A binder for this site must cover a helix where alanines and an isoleucine sit among charged and polar side chains, then meet the loop that follows. Nonpolar surface is favorable to bury, but polar groups need partners to replace the water they lose. The target is a multidrug transporter from the Terrabacteria group, possibly just one domain of it.

Target sequence: MRNDVNESDWKLFRERIVGWQEAFMEKLIAEYAIILQDGSKYASERFWEIEKRIKEDKRLSGVMCERRRSMLLSNMISLYREGAITDDDLEGFSDELLRRVRDANANDGE

The starting design is an 80-residue minibinder: MSLKEELIKALREAIDRAMEGIEKYGPSMDRPFRELAKILSNKLERARSTDDEEEIREIKSQYENMLVALAIVEKVAEKQ

Predicted structure:
């Protein structure tokens, strides 16, 4: 069964996910500032672009994800793909989880 | 130095600052710094191609707004 969860990995994920999402959303806020400051566009254009960006971004795991054991691997894959977590953030997780996260993202990028 | 020449110099410096951000803060912040560099480069090209003083003042106003965005991006990058 490929859905077995390493309990150490699950505990660590639960400890880190809020911090990861806060840092990721700080980066999104920086990008929104670029949109808001673009004086070459009307205020209404900037307003609706922000609304569109937030609507799209709330679908990202770095913004919202289900915190279930069975979704640990898929969440980690999505977070890594989105840039919400980096190799440094993976420190402390099991070698098996790291291998699966890196393999999934390497194959998708090919 | 003319208003146009001052604006061109300021835009070059802002572009350099955005490019330095890409190198200094690493790949996690690349996207916003690259976008700023791109926007500022387009404004530099506009500034070089016009002698219309009203257009130069408009570009200067837009440049000032982009400096606000650049400062925000840099502040976020320092926290990462």
């Amino acid at each position: 069964m490929r859905n077995d969860v390493n309990e150490s990995d699950w505990k660590l994920f639960r400890e880190r996910i809020v911090g990861w999402q806060e840092a990721f959303m700080e980066k999104l806020i920086a990008e929104y500032a670029i949109i808001l400051q673009d004086g070459s566009k009307y205020a209404s254009e900037r307003f609706w672009e922000i609304e569109k960006r937030i609507k799209e971004d709330k679908r990202l795991s770095g913004v919202m994800c289900e915190r279930r054991r069975s979704m640990l691997l898929s969440n980690m894959i999505s977070l890594y793909r989105e840039g919400a977590i980096t190799d440094d953030d993976l420190e402390g997780f099991s070698d098996e989880l790291l291998r699966r996260v890196r393999d999934a993202n390497a194959n998708d990028g090919e | 130095m003319s208003l146009k020449e001052e604006l061109i110099k300021a835009l070059r410096e802002a572009i350099d600052r955005a490019m330095e951000g890409i190198e200094k803060y690493g790949p996690s912040m690349d996207r916003p710094f690259r976008e700023l560099a791109k926007i500022l480069s387009n404004k530099l090209e506009r500034a070089r191609s016009t002698d219309d003083e009203e257009e130069i003042r408009e570009i200067k106003s837009q440049y000032e707004n982009m400096l606000v965005a650049l400062a925000i991006v840099e502040k976020v990058a320092e926290k990462q």

The binder faces the site with its second and third helices. Structures and outcomes are all computed rather than measured, with each effect resting on a model's assessment of a predicted interface. Each round mutates the baseline, meaning the best design so far.

## Round 1: position 31

Does R31Q weaken or strengthen the predicted grip on the target? It weakens it greatly. On the binder's second helix, R31 forms a salt bridge with target E31, despite the nearby positive charge of target R53. With neutral glutamine, the model cannot place the binder reliably, suggesting that the charge pair anchors it.

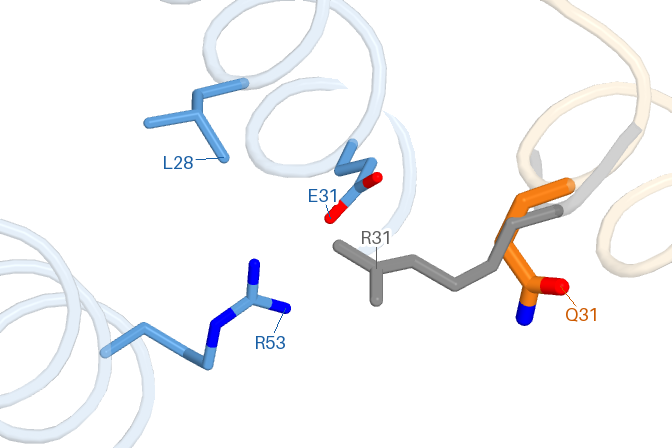
R31Q beside target L28, E31 and R53, with the old side chain gray, the new one orange and target residues blue. Dashes in these pictures mark polar contacts in a single prediction; the text follows the consensus of the predictions, so the two can differ.

## Round 2: position 65

With N65H, would the binder be expected to hold on more firmly? No, about as firmly as before. Asparagine and histidine both rest against target Q37 from the third helix, so the ring seems to add little.

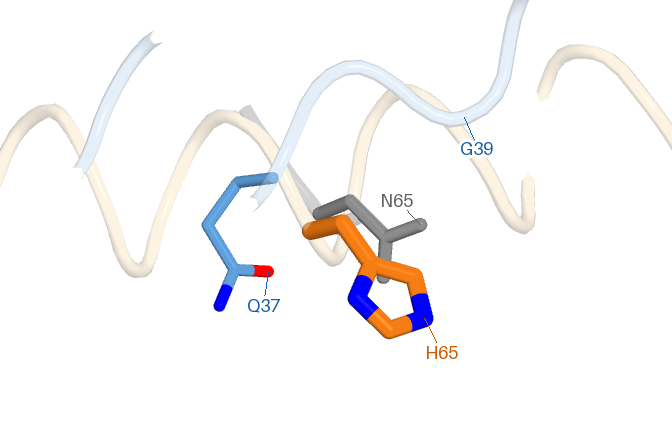
N65H near target Q37 and G39.

## Round 3: positions 31 and 68

How's predicted binding affected by R31G+V68H? Very negatively. Binder R31 pairs with target E31 and binder V68 touches target Q37, but the variant has no dependable placement. Losing arginine could suffice, given round 1, so histidine's effect is unknown.

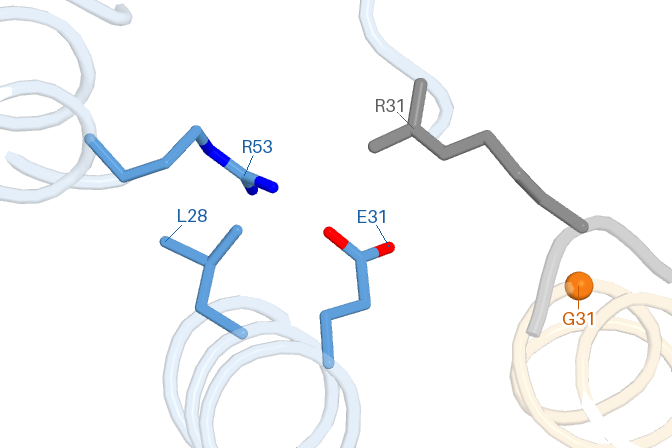
R31G near target L28, E31 and R53.

## Round 4: position 80

Does Q80E loosen or tighten the modelled grip? It loosens it. The binder's last residue lies against target K27 as glutamine, but hardly reaches it as glutamate. Opposite charges might be expected to attract, yet no salt bridge appears.

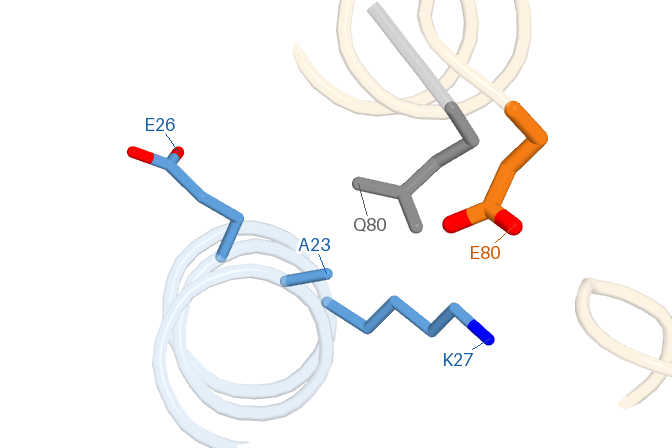
Q80E with target A23, E26 and K27.

## Round 5: position 32

Would P32I give a firmer predicted hold? No, a less firm one. Proline on the second helix sits against target E31. Isoleucine keeps that contact and adds target K27, while binder Q80 gains a hydrogen bond to the backbone of target A23 and binder R31 is no longer close to target R53. These apparently helpful changes do not explain the loss.

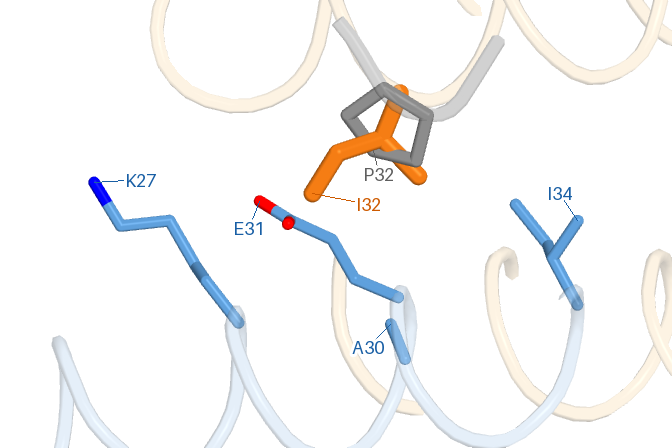
P32I with target K27, A30, E31 and I34.

## Round 6: position 66

How does M66I affect computed binding? Positively. Both side chains press on target Q37 from the third helix. Branched isoleucine is less flexible than methionine, so it may give up less freedom to make the same contact. M66I enters the baseline.

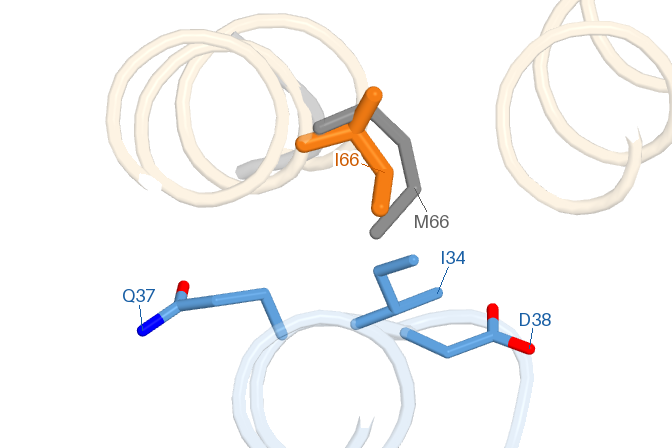
M66I beside target I34, Q37 and D38.

## Round 7: positions 36 and 72

Is the predicted grip weaker or stronger with L36M+I72E? Far weaker. In the baseline, binder L36 meets target I34 and binder I72 covers target A30 and A33. The variant finds no convincing pose. A charge facing two alanine methyl groups is a plausible cause, though this round cannot separate the mutations.

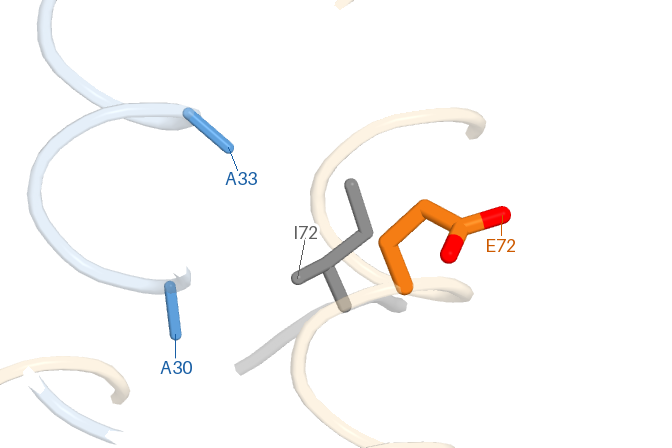
I72E with target A30 and A33.

## Round 8: positions 36 and 76

Would the modelled binder hold more firmly with L36V+V76F? No, much less firmly. Binder L36 normally contacts target I34, and binder V76 nestles among target E26, K27 and A30. After mutation the placement is uncertain. Valine may be too short, phenylalanine too bulky, or both.

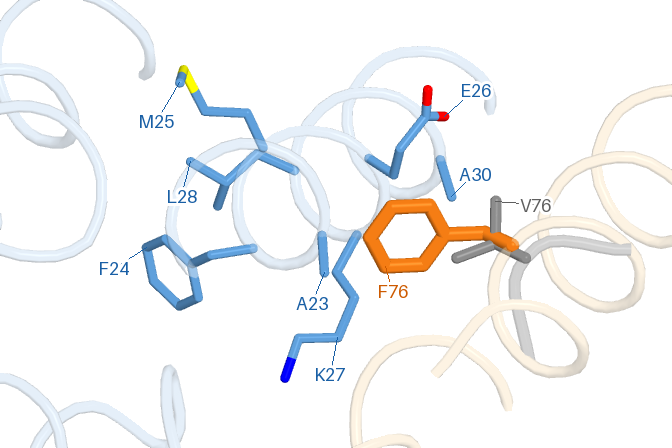
V76F, laid onto the earlier design's pose, with target A23, F24, M25, E26, K27, L28 and A30.

## Round 9: position 72

What does I72D do to predicted binding? It harms it severely. Replacing the isoleucine over target A30 and A33 is enough to leave the binder without a reliable pose. Alanine side chains cannot compensate a buried carboxylate, an explanation that also fits round 7.

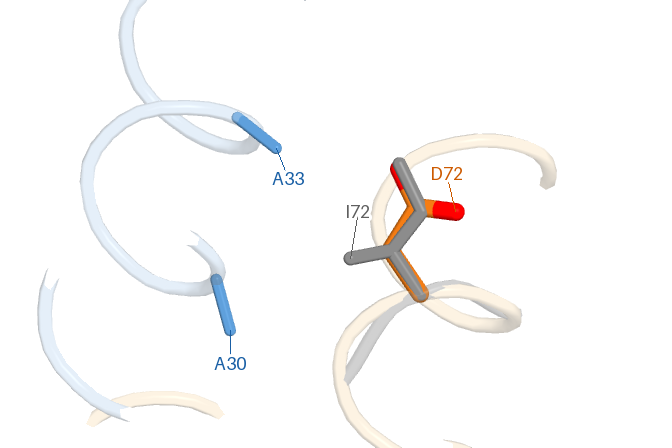
I72D, laid onto the earlier design's pose, with target A30 and A33.

## Round 10: position 29

Does M29W weaken or strengthen the computed grip? It strengthens it. Like methionine, tryptophan on the second helix lies against target K27, and its broad ring may cover the lysine's hydrocarbon stem better. Binder S28 gains a backbone hydrogen bond to that lysine, while binder V76 and Q80 lose touch with it. M29W joins M66I in the baseline.

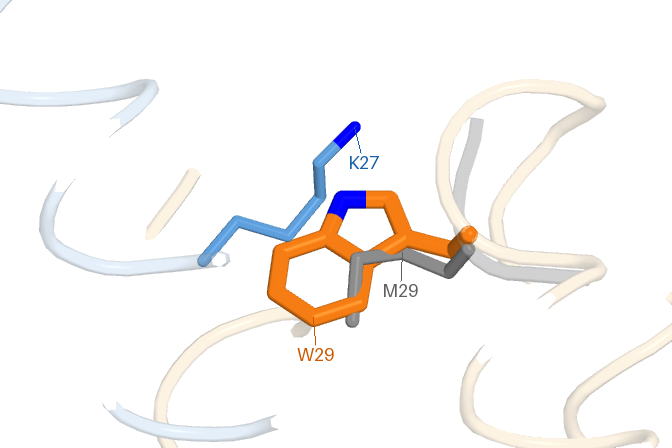
M29W beside target K27.

## Round 11: position 62

Would Q62Y be expected to make the hold firmer? No, less firm. Glutamine on the third helix touches G39 in the target's loop. Tyrosine also reaches target S40, and binder V68 picks up target Q37. The extra contact does not help, perhaps because a slim amide suits this loop better than a ring.

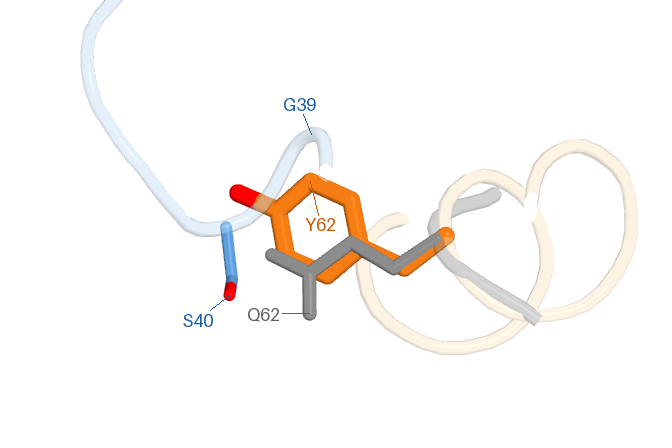
Q62Y at target G39 and S40.

## Round 12: positions 49 and 65

How's modelled binding affected by S49A+N65S? It isn't, really. Binder position 49 makes no lasting target contact as either residue, and serine at 65 only grazes target Q37, where asparagine rests against it. Neither mutation is kept from this round.

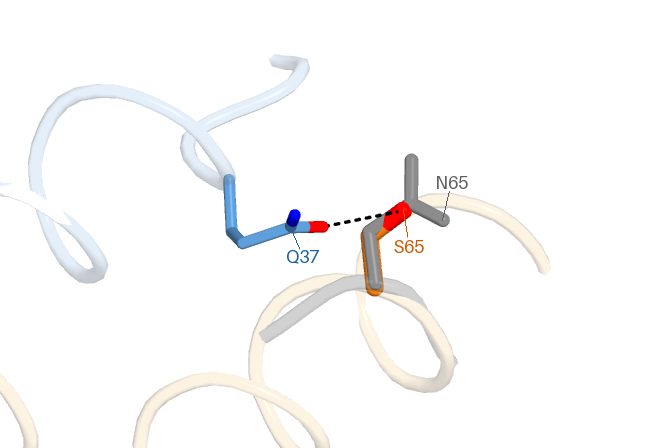
N65S beside target Q37.

## Round 13: positions 36 and 62

Does L36M+Q62M loosen or tighten the predicted grip? It loosens it. Methionine at 36 retains leucine's contact with target I34, and methionine at 62 extends from target G39 to S40. As in round 11, losing the amide may matter, but either mutation could be responsible.

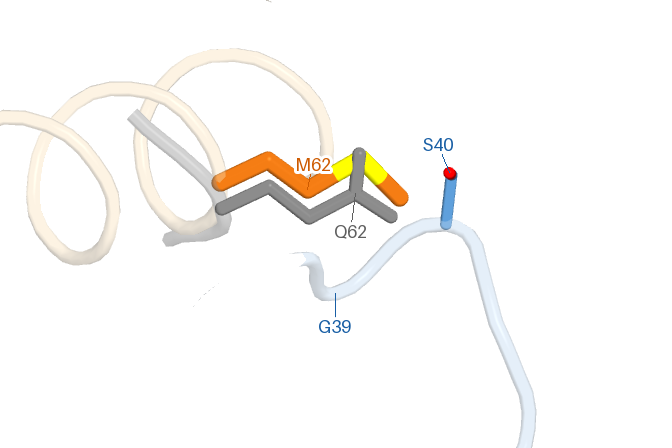
Q62M at target G39 and S40.

## Round 14: position 66

With I66A, would the predicted hold be firmer? No, less firm. Alanine loses isoleucine's steady contact with target Q37, although binder V68 now touches that residue. Position 66 seems to need enough bulk to span the gap.

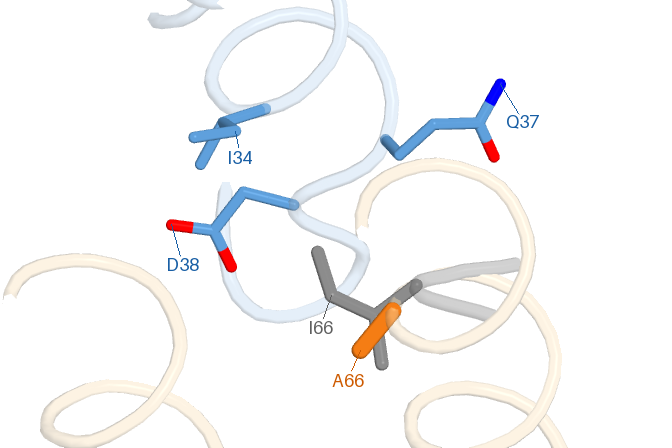
I66A with target I34, Q37 and D38.

## Round 15: position 19

How does computed binding respond to M19L? Hardly at all. This position is on the binder's first helix, and neither methionine nor leucine consistently touches the target. The baseline stands.

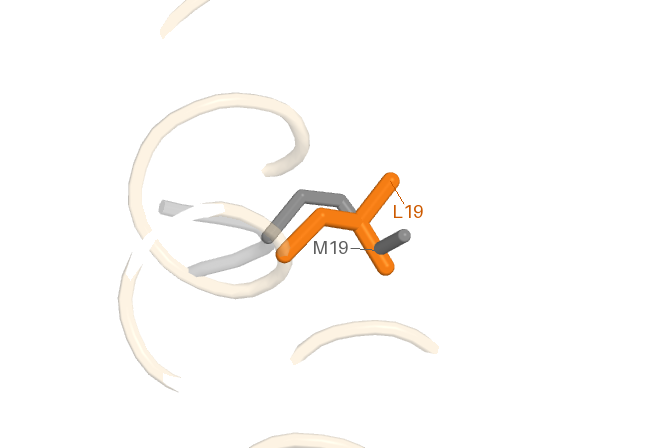
M19L, with no target residue close enough to be drawn.

## Round 16: positions 36 and 43

Does L36F+K43F weaken or strengthen the modelled grip? It weakens it. Phenylalanine at 36 still meets target I34. Further along the second helix, K43's salt bridge with target D38 gives way to a ring that merely brushes target D38 and S40. Binder Q62, I66 and A69 gain contacts with target S40, D38 and A33, respectively. Either ring may fit poorly, but the contacts leave the cause open.

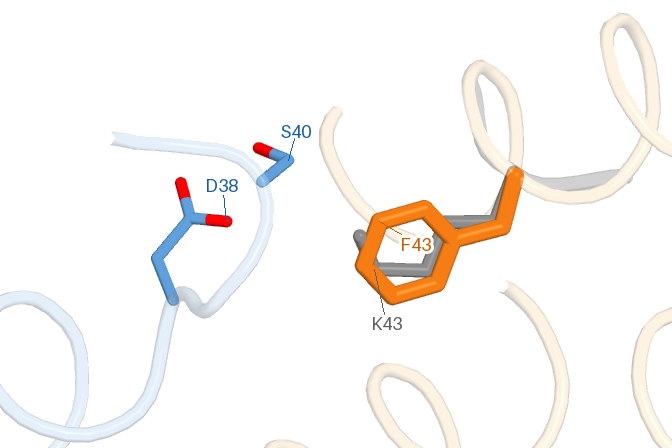
K43F near target D38 and S40.

## Round 17: position 65

Would N65S alone give a firmer computed hold? No, about the same. The shorter serine keeps only a glancing contact with target Q37, while binder A69 gains one with target A33. The baseline retains asparagine.

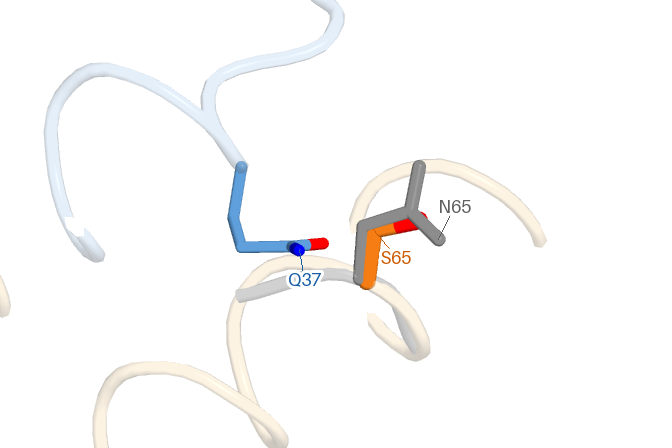
N65S with target Q37.

## Round 18: positions 43 and 65

How's predicted binding affected by K43L+N65S? Positively. Leucine gives up the salt bridge to target D38 and has no stable target contact. Serine, however, replaces asparagine's simple packing with hydrogen bonds to both the backbone and side chain of target Q37. Binder Q62 gains contact with target S40, and binder V68 with target Q37. Since N65S alone is neutral, K43L may help indirectly, by letting serine settle into place. Both are kept.

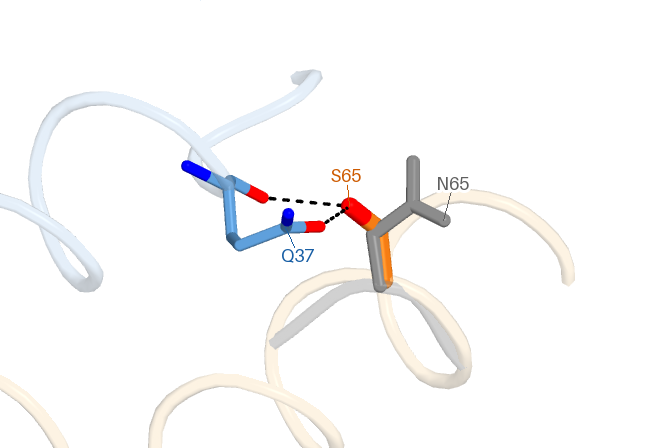
N65S next to target Q37.

## What the target wants

The best design carries M29W+K43L+N65S+M66I and is predicted to bind far better than the start, with a confidently modelled interface.

Final sequence: MSLKEELIKALREAIDRAMEGIEKYGPSWDRPFRELAKILSNLLERARSTDDEEEIREIKSQYESILVALAIVEKVAEKQ

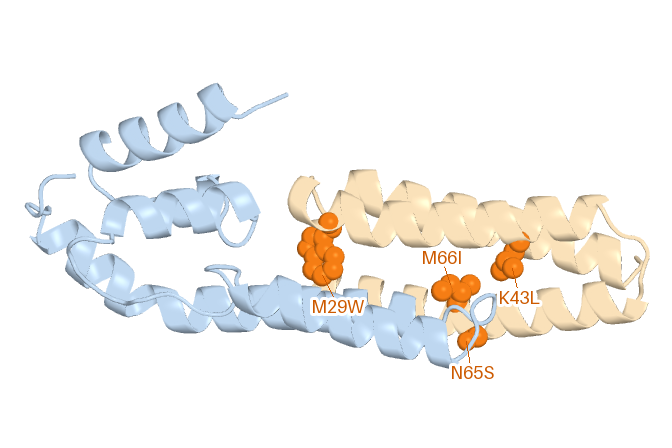
The final complex, with the target pale blue, the binder pale orange and side chains that differ from the start as orange spheres.

On the binder's second helix, the predictions favor arginine at 31 to pair with target E31, tryptophan at 29 against target K27, and proline at 32. Leucine at 36 remains the best-supported partner for target I34, though its replacements are tried only in pairs.

On the third helix, they favor nonpolar side chains over the target's A30, A33 and I34, supplied by binder A69, I72, V73 and V76. Target Q37 is best served by isoleucine at 66 and a hydrogen-bonding serine at 65, the latter paying off only alongside leucine at 43. Glutamine at 62 suits the target's loop.

The predictions argue against removing the charge at binder position 31, putting acids at 72 or 80, or shrinking 66 to alanine. They also caution against judging by contacts alone: a design can touch more of the target and fare worse, or surrender a salt bridge and improve.